Our target is biotin--[acetyl-CoA-carboxylase] ligase from Phycisphaerae.

Target sequence: MPVIETVPLHCWADRLEALCATLPPLHRVRVMAEIDTTQDLARDSGIGTLVTTDRQRAGRGQRGNRWADTGESGLAFSICLPATNQPERSLVLARALAESLGTLLPDRIEVKPPNDLLVDGRKLAGVLIEQSVGAAVIGIGINVGPVEWDEELEGRAISLAEAGVQCDRLEVLELVLPAVVHAWTGE

Starting minibinder: MSEEAKEILELVKKADKYKIKKINDDTLKVYFEKNGKKGYGVLRPAGMWALYLEDDFLLKKLE

Here is the predicted structure of the unmutated complex.
């Protein structure tokens, strides 16, 4: 198995700043070694903010569920964008996310509406959208690298590495972020 | 420098330790430590600014 060269988290800020400059309305990047949740910082920082971290202490899923912390093997980020009054946007976003990841896993990603992307019936990624009057905070978690799943997730979750794709977390973020922003904003 | 970038620079100077390093005419790198936790930022004049933090030392100002 070839060793995938990883980009350490402290080096992400420059590359993400450059990418966000091409993706209005994004203009602010926050990279945290550890934080309670990317959702709250993105909300508090306002529209145009991307937040990512190696470790969420209190990651949230849909309906009070928790997003499992996979450490440096997982990718978790949130973006704050203008709110929408179009309820279909969450599914459009999930489909766009699946399509972008599909360049890595052709024909293997199933969207389980409204929140989940599955590979072989196991959760690869999830989306959490929290809207207010003017803003939406979109949280995305993607299982990327090798993971030792705890008992409650064994057989229920899968990573890109387990599905046969060796890739760096920053490259995955760079791949999916344009698709997510464009899907939400309608370009 | 944007107003946001200037405010962050002033907060960095209030850390326990800090260094500010000019990389080129347009870019400063800032390094800081507060209560044993480290931060690193890249400041540019264009109004987009990237920040890496080990903890939330600067987050209250950025809210």
């Amino acid at each position: 198995m070839p060793v995938i060269e990883t980009v350490p988290l402290h080096c992400w800020a420059d590359r993400l700043e450059a990418l966000c400059a091409t993706l209005p309305p994004l203009h602010r990047v926050r990279v945290m070694a550890e934080i309670d949740t990317t959702q709250d910082l993105a909300r508090d920082s306002g529209i145009g903010t991307l937040v990512t971290t190696d470790r969420q202490r209190a990651g949230r899923g849909q309906r009070g569920n928790r997003w499992a912390d996979t450490g440096e093997s997982g990718l978790a980020f949130s973006i704050c964008l203008p709110a929408t009054n179009q309820p279909e946007r969450s599914l459009v976003l999930a489909r766009a996310l699946a399509e972008s990841l599909g360049t890595l896993l052709p024909d293997r990603i199933e969207v389980k509406p409204p929140n989940d992307l599955l590979v072989d019936g196991r959760k690869l990624a999830g989306v959490l959208i929290e809207q207010s009057v003017g803003a939406a905070v979109i949280g995305i978690g993607i299982n990327v690298g090798p993971v030792e799943w705890d008992e409650e997730l064994e057989g229920r979750a899968i990573s890109l590495a387990e599905a046969g794709v060796q890739c760096d977390r920053l490259e995955v973020l760079e791949l999916v972020l344009p698709a997510v922003v464009h899907a939400w904003t309608g370009e | 420098m944007s107003e946001e970038a200037k405010e962050i620079l002033e907060l960095v100077k209030k850390a326990d330790k800090y260094k500010i390093k000019k990389i080129n005419d347009d870019t400063l790198k800032v390094y800081f430590e507060k209560n044993g936790k480290k931060g690193y930022g890249v400041l540019r004049p264009a109004g987009m600014w990237a920040l890496y933090l080990e903890d939330d030392f600067l987050l209250k100002k950025l809210e």

Nothing here is measured in a lab: every structure and every outcome is a computed prediction.

## Step 1: E7K

The E7K variant, set against the starting design, is predicted to be a far stronger binder. Neither side chain at this position in the binder's first helix touches the target steadily, and the binder's Leu59 loses its packing against target Met32 and Leu41, so the contacts don't explain the gain. This variant becomes the reference, the best design so far, on which we build.

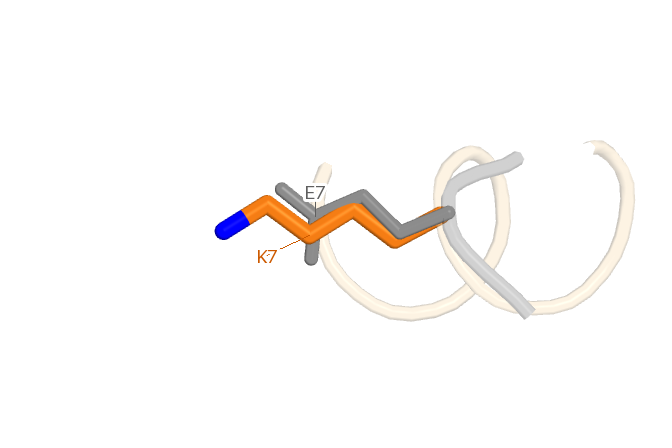
Here is E7K, old side chain gray and new one orange, with no target residue (blue in the close-ups) near enough to draw. Each close-up shows one of several predicted models, with close polar atoms joined by dashes; only those that persist from model to model count as bonds in the text.

## Step 2: K21E and D56E

If K21E and D56E are tested together, they should, by prediction, come out behind the reference. Position 21, in the binder's first strand, has no steady contact either way. In a binder loop, Glu56 rests against target Ile35 and pairs with target Arg57, just as Aspartate does. The contacts offer no explanation, and the reference stays.

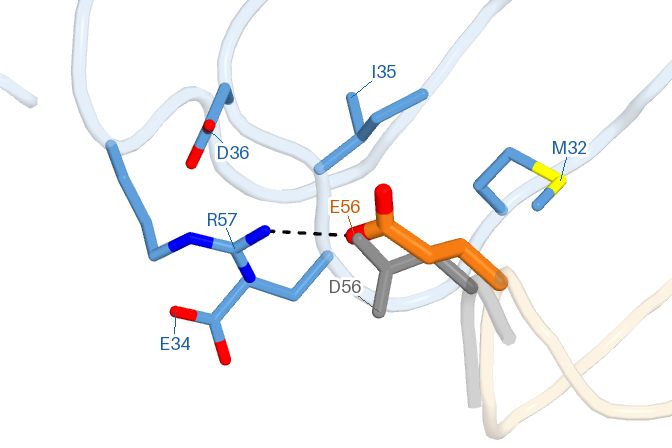
D56E is shown with target Ile35, Arg57 and their neighbours.

## Step 3: W49F, A50K and L51I

Next to the reference, the variant with W49F, A50K and L51I is predicted to bind far worse, and it cannot be placed reliably. All three sit in the binder's fourth strand, where Trp49 and Leu51 make backbone hydrogen bonds along target His27, Val29 and Val31. Between them, Ala50 fits against target Ala13, Glu17 and Val29. Lysine may be too long for that space, though we cannot single it out. We keep none of them.

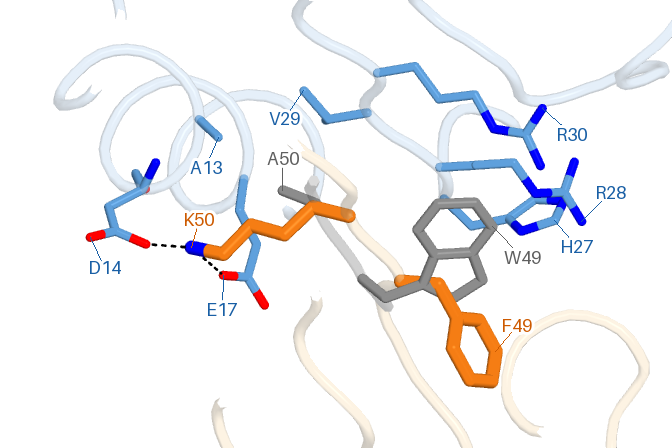
A50K and W49F appear beside target Ala13, Glu17 and His27 through Arg30.

## Step 4: L51M, Y52F and D56G

The variant with L51M, Y52F and D56G is expected to show far weaker binding than the reference. It has no trustworthy pose, so we can only read the old contacts. On the fourth strand, Leu51 lies against target Arg30, and Tyr52 against target Leu9, His10 and Val31. Glycine at loop position 56 cannot form the salt bridge to target Arg57, which is one possible cost among several. We move on without them.

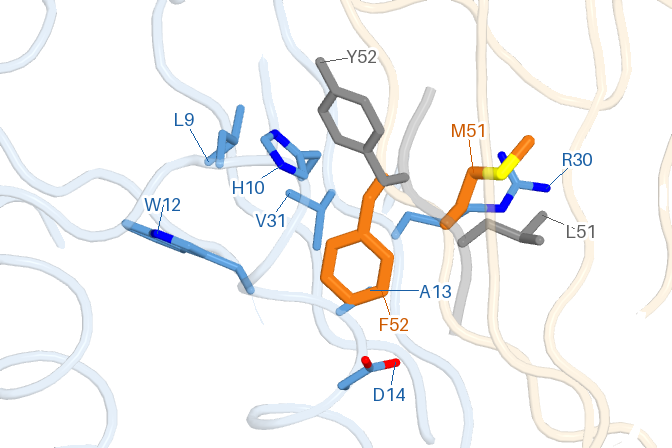
Y52F and L51M are laid onto the reference's pose, near target Leu9, His10, Arg30 and Val31.

## Step 5: K21E, D56E and F57N

Following K21E, D56E and F57N, this binder is predicted to hold the target more tightly. It differs from the step 2 variant only by F57N, so that loop substitution earns the credit in this background. Yet neither Phe57 nor Asn57 has a lasting target contact. Glu56 keeps its partners, and the binder's Leu51 stops packing against target Arg30, which leaves the gain unexplained. All three substitutions enter the reference.

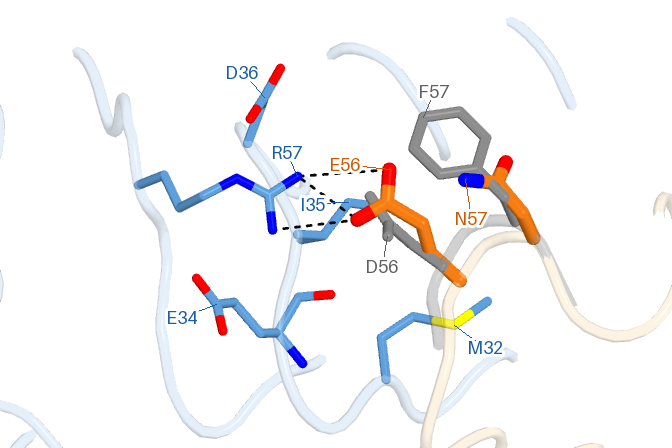
D56E and F57N are drawn with target Met32, Ile35 and Arg57.

## Step 6: V30I and W49F

With V30I and W49F, the modelled binder may well bind far less avidly. Position 30, in the binder's second strand, makes no steady contact before or after. Phe49 keeps tryptophan's backbone bonds to target His27 and Val29, and its packing against target Arg28 and Arg30, while the binder's Leu51 regains contact with Arg30. Perhaps the smaller ring covers those arginines less well, but V30I could also be responsible. Both are dropped.

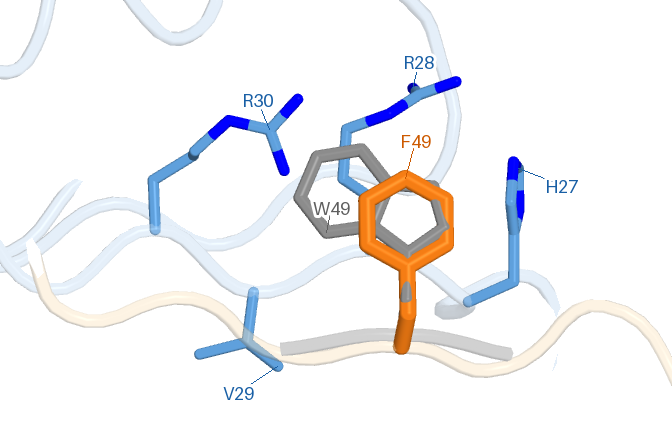
W49F faces target His27, Arg28, Val29 and Arg30.

## Step 7: K19E and M48S

The variant with K19E and M48S, set against the reference, is a stronger binder in the prediction. On the fourth strand, Met48 lies against target Glu17, Cys20 and His27. Ser48 keeps the His27 contact and hydrogen-bonds to Glu17, and a small hydroxyl plausibly suits that carboxylate better than a greasy chain does. K19E, in the first strand, has no steady partner on the target but may still contribute. We carry both forward.

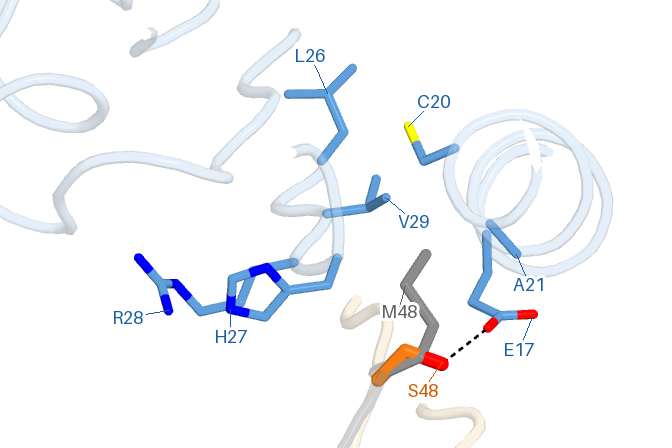
M48S is shown among target Glu17, Cys20, Ala21 and His27.

## Step 8: E4Q and E54Y

If E4Q and E54Y are tested, they are expected to finish far behind the reference, and no reliable complex emerges. Glu4, in the binder's first helix, forms a salt bridge with target Arg28 that neutral glutamine cannot make. Glu54, in a binder loop, only grazes target Ala33, and tyrosine there adds bulk and removes a charge. Either could matter, and neither is kept.

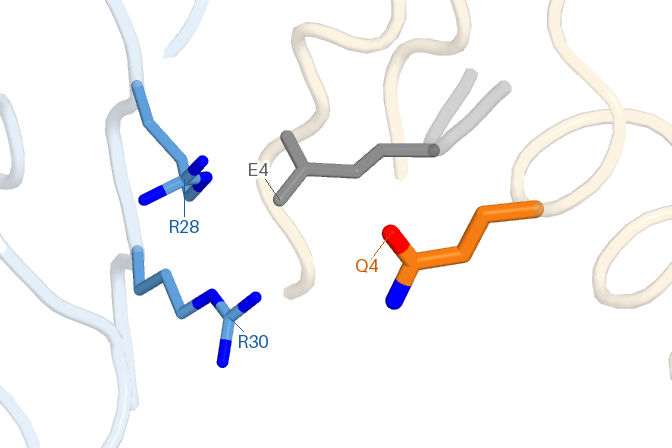
E4Q appears with target Arg28 and Arg30.

## Step 9: S48M and E54D

Next to the reference, the variant with S48M and E54D is computed to bind far worse. Methionine packs against target Glu17, Ala21 and His27 but gives up serine's hydrogen bond, while Asp54 brushes target Ala33 as glutamate does. This agrees with step 7 in pointing to serine at 48, although neither step isolates it. The reference stands.

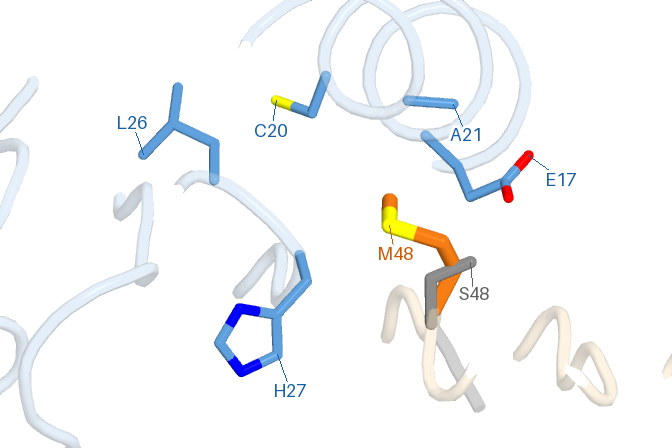
S48M sits beside target Glu17, Ala21 and His27.

## Step 10: A50H

The A50H variant will presumably show far weaker binding than the reference, going by the prediction. Here a single substitution is enough to leave the binder without a dependable pose. Ala50 is tucked between Ala13 and Glu17 on the target's helix and Val29 on its strand, and the likely reading is that a ring has no room there. We keep alanine.

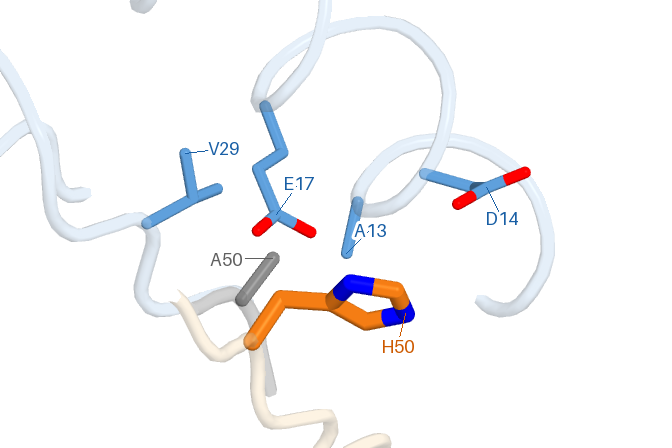
A50H is drawn against target Ala13, Asp14, Glu17 and Val29.

## Step 11: A50S and E54D

Following A50S and E54D, the binder is predicted to bind far less tightly. Ser50 retains alanine's packing and adds a hydrogen bond to the backbone of target Ala13, and Asp54 still just skims target Ala33. But Tyr40, in the binder's third strand, shifts to target His10, losing its packing with Ala13 and Asp14 and its hydrogen bond to Asp14. That shift may be the cost, or it may be E54D, which step 9 shares. We keep neither substitution.

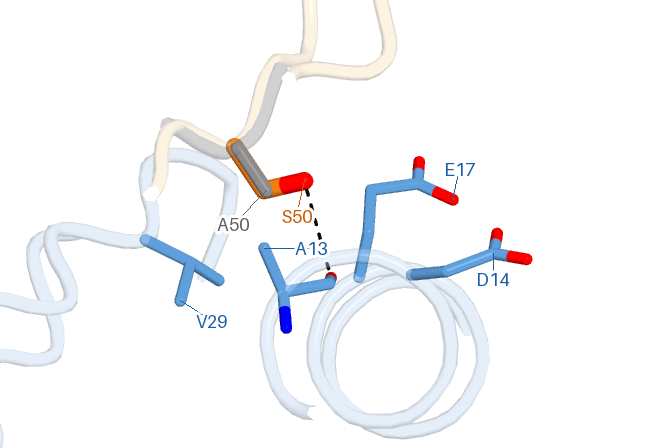
A50S is shown with target Ala13, Asp14, Glu17 and Val29.

## Step 12: A50V and Y52F

With A50V and Y52F, the prediction is that the binder may well bind far less avidly, and its placement becomes uncertain. Branched valine could crowd the space that alanine fills, while phenylalanine removes the hydroxyl from a ring lying against target Leu9, His10 and Val31. We cannot separate the two, and both are set aside.

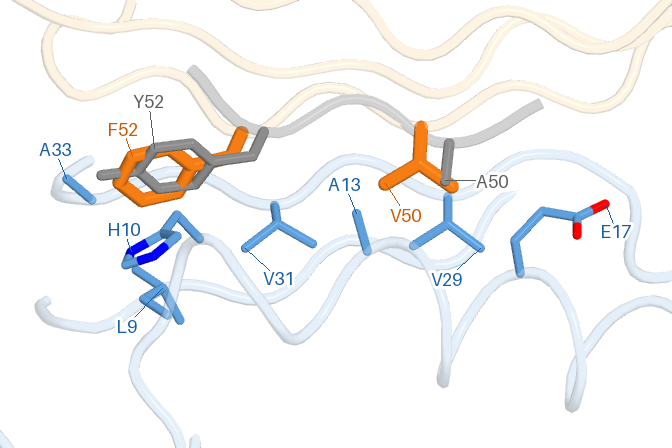
Y52F and A50V appear near target Leu9, His10, Ala13, Glu17 and Val31.

## Step 13: K29G

The K29G variant, set against the reference, is modelled as a weaker binder. Lys29, in the binder's second strand, forms a salt bridge with target Asp14, and glycine loses it. The binder's Tyr40 also leaves target Ala13 and Asp14 for His10, while its Tyr52 picks up target Ala33. The new contacts apparently don't make up for losing two polar partners of Asp14, so lysine stays.

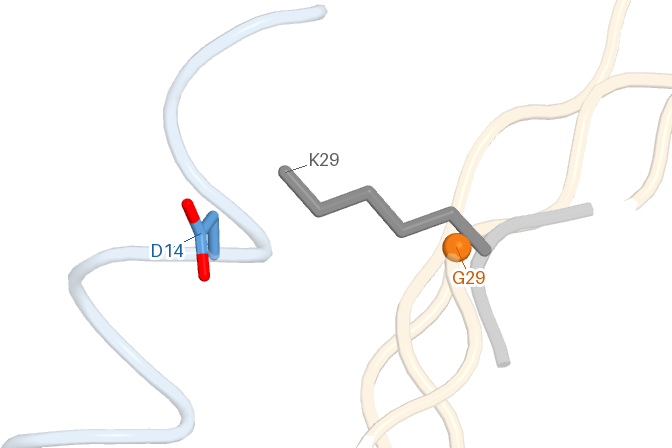
K29G is shown opposite target Asp14.

## Step 14: R44E and A50Y

If R44E and A50Y are tested, they are predicted to fall far behind the reference, with no convincing bound arrangement. Arg44, in the binder's third strand, lies against target Glu17 and forms a salt bridge with it, so glutamate would bring like charges together. Tyrosine puts a large ring in the snug site at 50. Either might be enough, and we take neither.

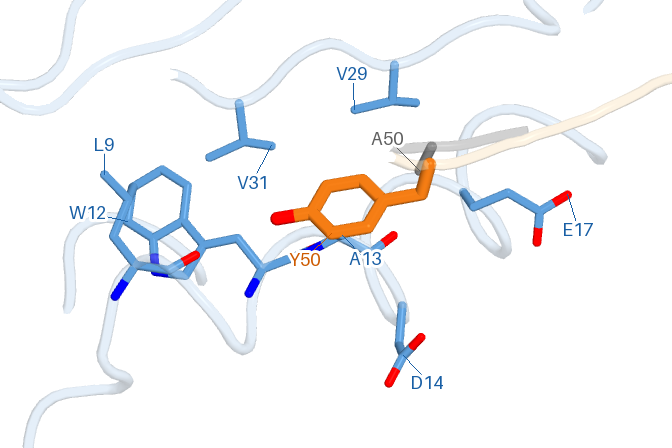
A50Y is laid onto the reference's pose, among target Ala13, Glu17, Val29 and Val31.

## Step 15: E4K and E54R

Next to the reference, the variant with E4K and E54R is expected to bind far worse, and it finds no reliable pose. Both substitutions reverse a charge. Lys4 would face target Arg28 in place of a salt bridge, which suggests repulsion, while Glu54's faint contact with target Ala33 tells us little about arginine there. The reference is unchanged.

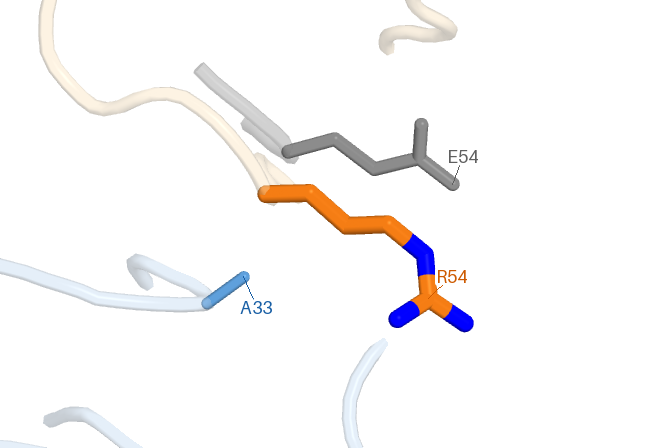
E54R is laid onto the reference's pose beside target Ala33.

## What this target wants

The best design overall carries E7K, K19E, K21E, M48S, D56E and F57N, and is predicted to bind far better than the start.

Its sequence: MSEEAKKILELVKKADKYEIEKINDDTLKVYFEKNGKKGYGVLRPAGSWALYLEDENLLKKLE

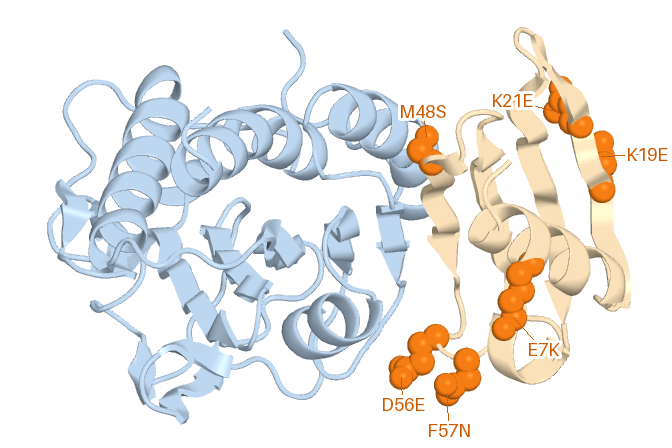
The whole complex shows the target in pale blue and the binder in pale orange, with side chains that differ from the start as orange spheres.

The predictions favor a binder strand that pairs with the target's backbone from His27 to Ala33, through binder Trp49, Leu51 and Leu53. Along it, they favor a small hydrogen-bonding serine at 48, a broad aromatic at 49, tiny alanine at 50, and tyrosine at 52 against target Leu9, His10 and Val31.

Around that strand, they favor complementary charges: binder Glu4 with target Arg28, Lys29 with target Asp14, Arg44 with target Glu17, and an acid at 56 with target Arg57. Binder Tyr40 and Val42 add contacts to Asp14. Lys7 and Asn57 help too, for reasons the contacts don't reveal.

The predictions argue most directly against bulk at 50 and against removing Lys29. On the less certain evidence of combined substitutions, they also favor avoiding methionine at 48, a smaller ring at 49, phenylalanine at 52, and replacement of Glu4, Arg44 or Glu54.